Scientist: The target is a DUF306 domain-containing protein from Robiginitalea, or possibly one domain of it: MKYNYCLSIILCLAAFGSCGTPKATGGSGFPYATTWELDFISGTRIAFEGLFPDRKPVLTFNAGEGTASGNSGCNGYTAPVEISGNRIEFGQPGPSTMMYCGPGENQFREMLQKVNRWEVNSNGKLTLLLGDIPMLRFKKASP

The starting design is a 63-residue minibinder: DLEEEIYDKAEKIAEEYAKEKGIKYEDFVYMDDDDGTYTIFLNVPGKKVIKLKGRKDKKEVLQ

What is the site like?

Colleague: It is made of strands and loops. Every structure and binding outcome here is a computed prediction, not a measurement. The binder's first helix lies against the target loop carrying Arg45 and Ala47. Its strands cover target Phe40, Ile133 and Pro134, and binder Asp34 forms salt bridges with target Lys125 and Arg137.

Scientist: Do E11W and M31F together disrupt the binder's association with the target?

Colleague: No, association is predicted to improve, making this the best design so far. Binder Phe31 rests on target Phe40 and Pro134, as methionine did, and a ring may suit that nonpolar patch better. Position 11 gives up its salt bridge to target Arg45, and the tryptophan finds no lasting contact, but binder Glu4 now pairs with that arginine. Neither mutation can be credited alone.

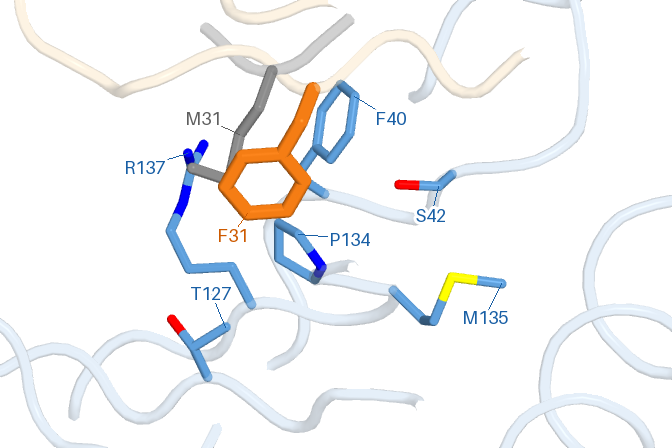
M31F near target Phe40 and Pro134, with the old side chain gray, the new one orange and target residues blue. Here and below, any dashes link polar atoms that lie close in one sampled model; the description keeps to bonds found in a majority of the models.

Scientist: Would adding Y7N and F31L hurt the binder's grip?

Colleague: Yes, predicted binding is much weaker. Binder Tyr7 lay against target Thr44 and Arg45, whereas asparagine only grazes the arginine, and binder Glu4 loses its salt bridge. Leucine keeps the partners of position 31, which points toward the lost tyrosine, though both mutations may contribute.

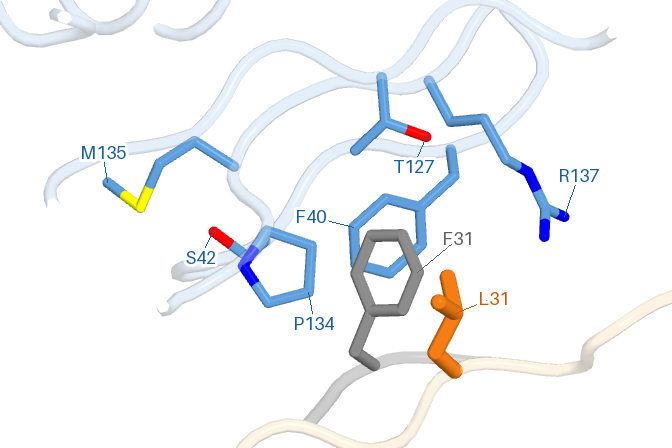
F31L beside target Phe40 and Pro134.

Scientist: Would you expect Y7I to help the binder engage the target?

Colleague: No, it is predicted to hinder engagement. Isoleucine touches target Arg45 but not Thr44, and binder Glu4 leaves the arginine for target Ile46 and Ala47. A branched side chain seems a poor substitute for tyrosine's broad ring along this loop.

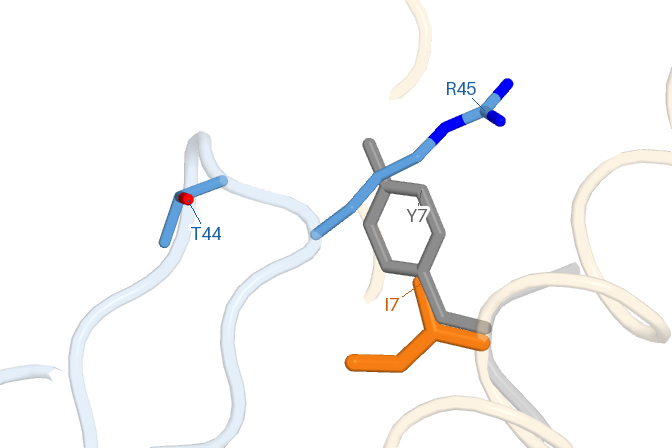
Y7I beside target Thr44 and Arg45.

Scientist: Give a verdict on F31Y with F41Y: tighter, looser or the same?

Colleague: Tighter, by prediction, and both are carried forward. Binder Tyr31 still meets target Phe40 and Pro134, and binder Tyr41 still meets target Ile133 and Pro134. Hydroxyls may suit partly exposed rings, but the contacts don't explain the gain or assign it to either mutation.

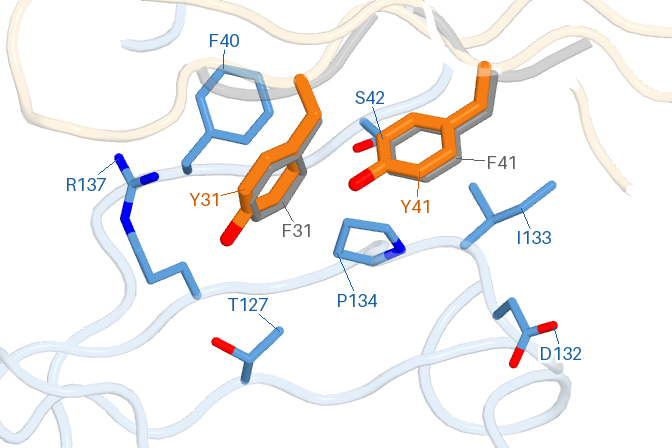
F31Y and F41Y around target Phe40, Ile133 and Pro134.

Scientist: Does D8Y with D34W disrupt association?

Colleague: Yes, severely in the prediction, which no longer places the binder reliably. Binder Asp8 paired with target Arg45, and binder Asp34 with target Lys125 and Arg137. Losing those salt bridges is a plausible cause, as is the added bulk.

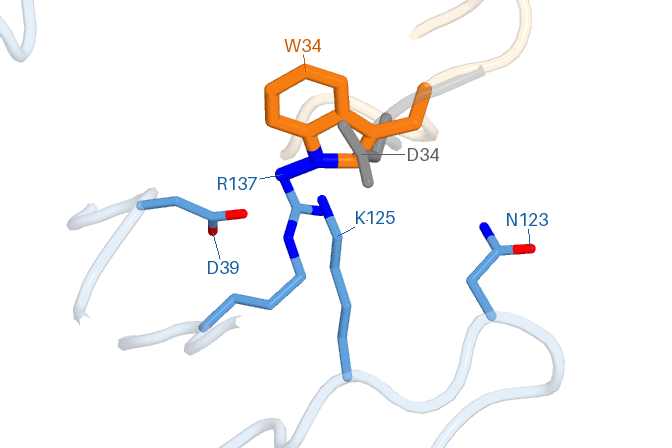
D34W near target Asp39, Lys125 and Arg137.

Scientist: Would the E4K variant hurt the binder's grip?

Colleague: Yes, it is expected to weaken binding. Lysine still touches target Arg45, but a salt bridge becomes two neighbouring positive charges, and the binder shifts. Repulsion probably contributes.

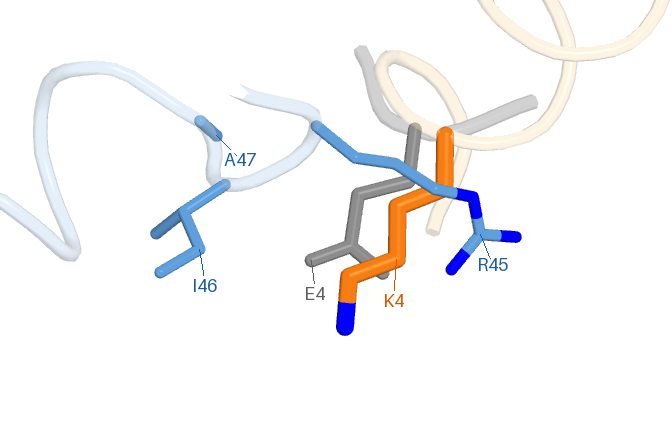
E4K beside target Arg45, Ile46 and Ala47.

Scientist: Would you expect E4Q to help engagement?

Colleague: No, predicted engagement is far poorer, with no trustworthy arrangement of the complex. Glutamine has roughly glutamate's shape without its charge, which suggests that an acid matters near target Arg45. The contacts don't explain why it fares worse than lysine.

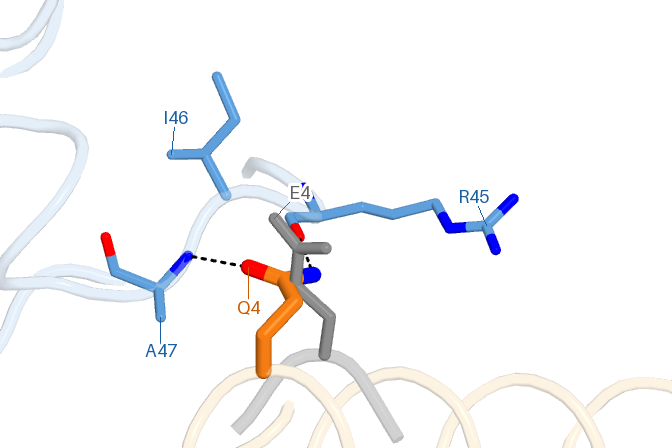
E4Q near target Arg45, Ile46 and Ala47.

Scientist: What is the verdict on Y7F with V49K: tighter, looser or the same?

Colleague: Looser, as modelled. Binder Phe7 retains target Thr44 and Arg45, and binder Lys49 retains target Ile133, yet the binder moves. The cost could lie in the missing hydroxyl, a charge beside nonpolar isoleucine, or both.

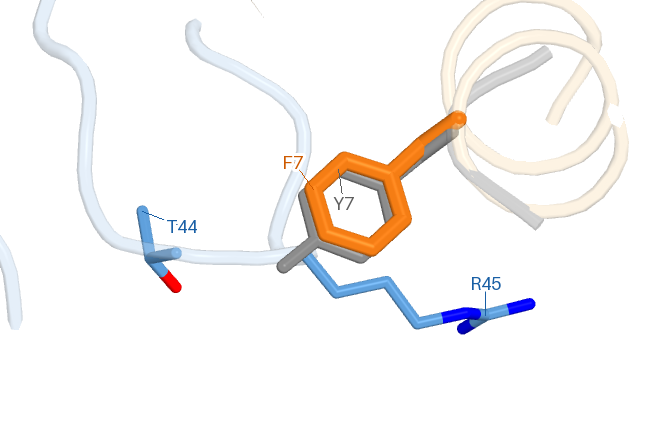
Y7F beside target Thr44 and Arg45.

Scientist: Does D33Y disrupt association?

Colleague: Yes, the predicted disruption is large, and the binder's placement becomes uncertain. Binder Asp33 only brushed target Arg137, so direct contact doesn't account for it. The aspartate may shape its own loop or supply useful negative charge nearby.

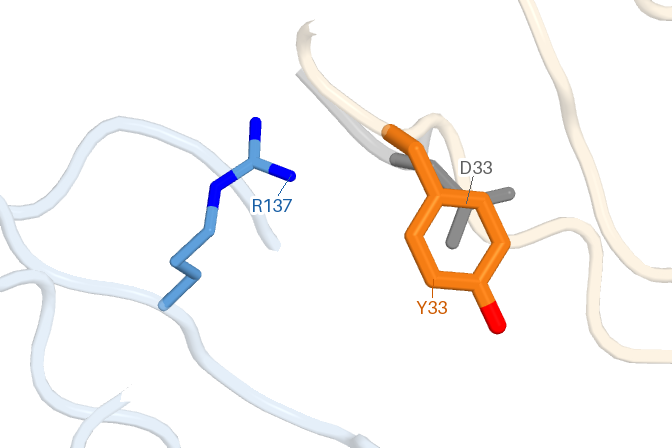
D33Y near target Arg137.

Scientist: Would the V29W variant hurt the binder's grip?

Colleague: No, it is predicted to improve it, and becomes the best design so far. Binder Val29 reached only target Ile133, while tryptophan also spans Ser42, Gly43, Met111 and Met135. The binder resettles, and its Tyr30 gains a backbone hydrogen bond to target Ser42. The large ring appears to cover a partly hydrophobic surface that valine was too small to reach.

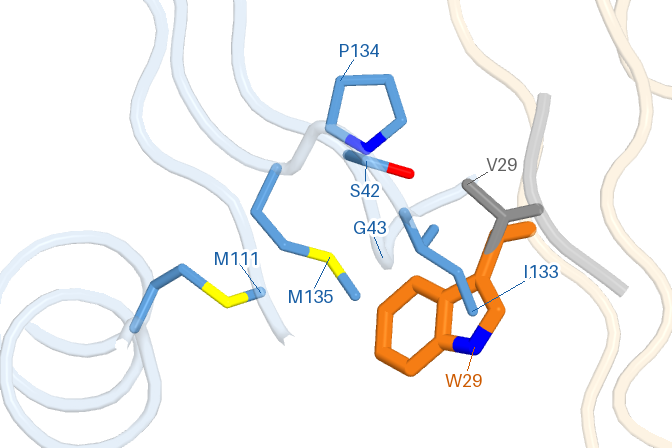
V29W among target Ser42, Gly43, Met111, Ile133 and Met135.

Scientist: Would you expect E4F to help this design engage the target?

Colleague: No, modelled engagement is weaker. Phenylalanine lies against target Arg45 but loses the salt bridge and a hydrogen bond to the backbone of target Ala47. Packing alone apparently cannot replace glutamate's polar interactions.

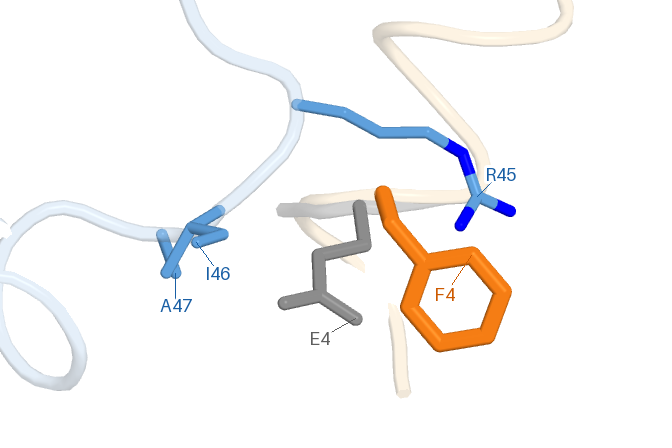
E4F beside target Arg45, Ile46 and Ala47.

Scientist: Give a verdict on Y30F with D32K: tighter, looser or the same?

Colleague: Much looser, according to the prediction. The two positions keep their backbone hydrogen bonds to target Ser42 and Arg137, but both lose contact with target Phe40. Lysine also brings positive charge toward that arginine. Either effect could matter, and the mutations can't be separated here.

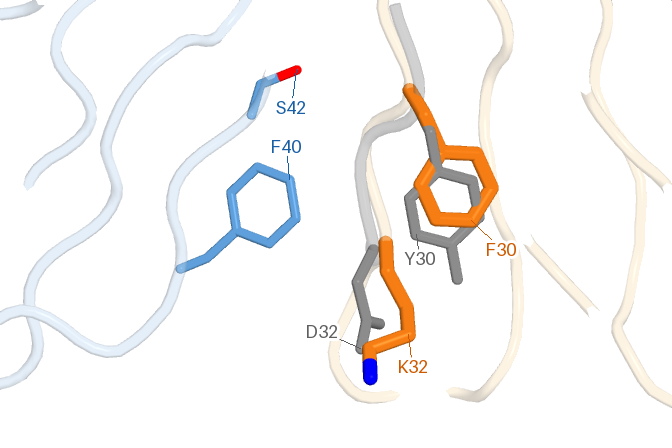
Y30F and D32K with target Phe40 and Ser42.

Scientist: Does V49I disrupt association?

Colleague: No, predicted association is essentially unaffected, so valine stays. Both side chains rest on target Ile133, and the extra carbon finds no new partner.

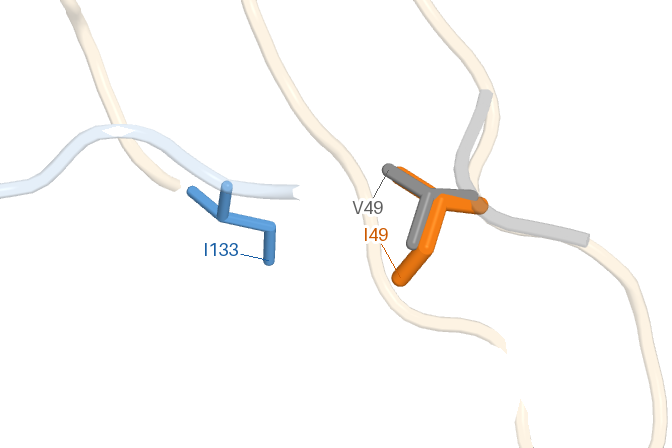
V49I beside target Ile133.

Scientist: Would D8L with Y31F hurt the binder's grip?

Colleague: Yes, computed binding weakens. Binder Leu8 hardly reaches target Arg45, where aspartate made a salt bridge. Binder Phe31 keeps target Phe40 and Pro134 and adds Met135. The lost charge pair is a likely cause, but the missing hydroxyl may count too.

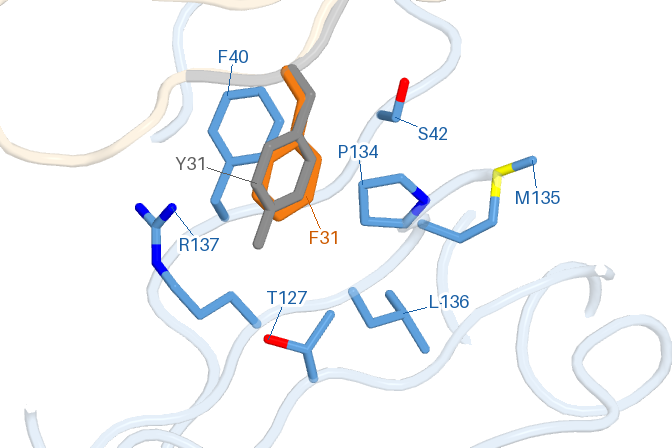
Y31F near target Phe40, Pro134 and Met135.

Scientist: Would you expect Y7H with Y30D to help engagement?

Colleague: No, the pair is predicted to hinder it greatly. Binder His7 still touches target Thr44 and Arg45, while binder Asp30 keeps the backbone bond but loses target Phe40. Salt bridges also disappear between binder Glu4 and target Arg45, and between binder Asp34 and target Arg137, so the damage seems to spread beyond the mutated positions.

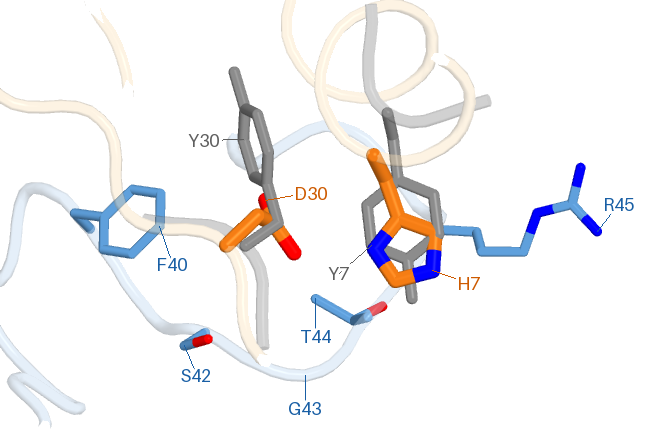
Y7H and Y30D with target Phe40, Ser42, Thr44 and Arg45.

Scientist: And the verdict on D1F: tighter, looser or the same?

Colleague: About the same in the prediction, so it isn't kept. Binder Asp1 only skimmed target Ala47, and phenylalanine makes no consistent contact. Binder Glu4 loses its salt bridge while settling against target Ala47, which suggests that this bridge is not the whole of glutamate's value.

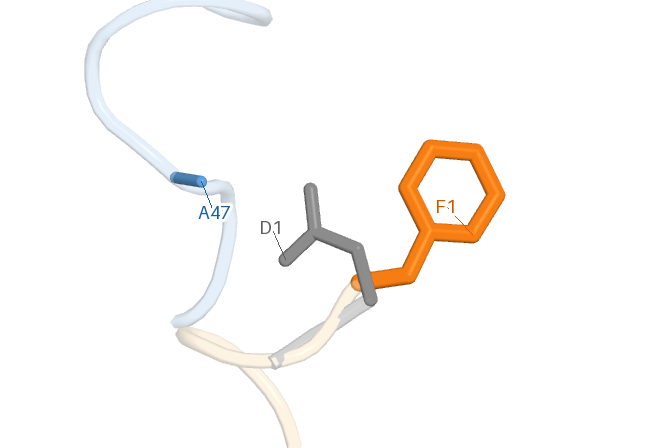
D1F near target Ala47.

Scientist: Does Y30S with D32G disrupt association?

Colleague: Yes, predicted association falls sharply, leaving no dependable binding position. Binder Tyr30 and Asp32 both touched target Phe40 and made backbone bonds to the target. Smaller residues probably forfeit that packing, and glycine may loosen the strand that presents those bonds.

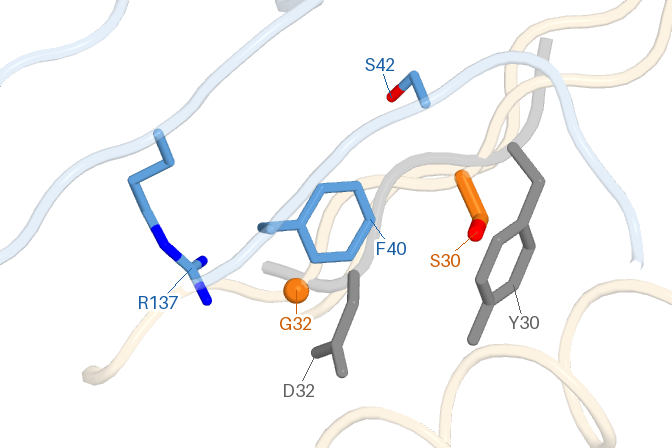
Y30S and D32G with target Phe40, Ser42 and Arg137.

Scientist: Which design is best overall?

Colleague: The one carrying E11W, V29W, M31Y and F41Y, which is predicted to bind far better than the start, with a confidently modelled interface: DLEEEIYDKAWKIAEEYAKEKGIKYEDFWYYDDDDGTYTIYLNVPGKKVIKLKGRKDKKEVLQ

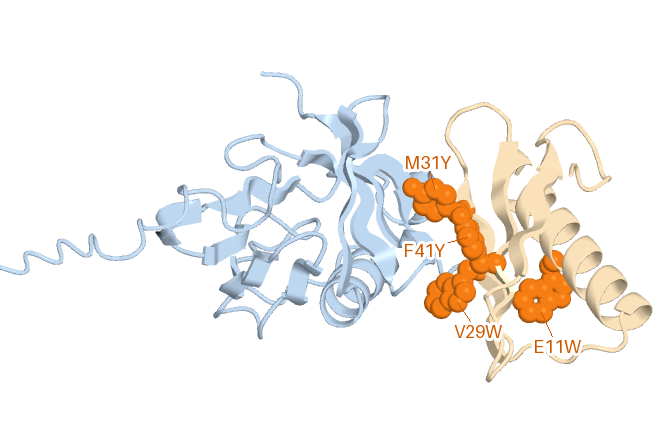
The whole final complex, with the target pale blue, the binder pale orange and side chains that differ from the start as orange spheres.

Scientist: So what does this target want from a binder?

Colleague: The predictions favor aromatic side chains on the binder's strands: Trp29 across target Met111, Ile133 and Met135, Tyr30 and Tyr31 on target Phe40, and Tyr41 on target Ile133 and Pro134. Of these, only Trp29 shows its benefit in isolation. Binder positions 30 and 32 add backbone hydrogen bonds to target Ser42 and Arg137, and either valine or isoleucine serves at 49.

On either side, they favor acids facing the target's positive charges. Binder Glu4 and Asp8, together with Tyr7, hold target Arg45, while the binder's aspartates at 32 to 34 lie near target Arg137, with Asp34 also reaching target Lys125. They argue against swapping those acids for neutral or positive residues, replacing binder Tyr7, or giving up the packing on target Phe40.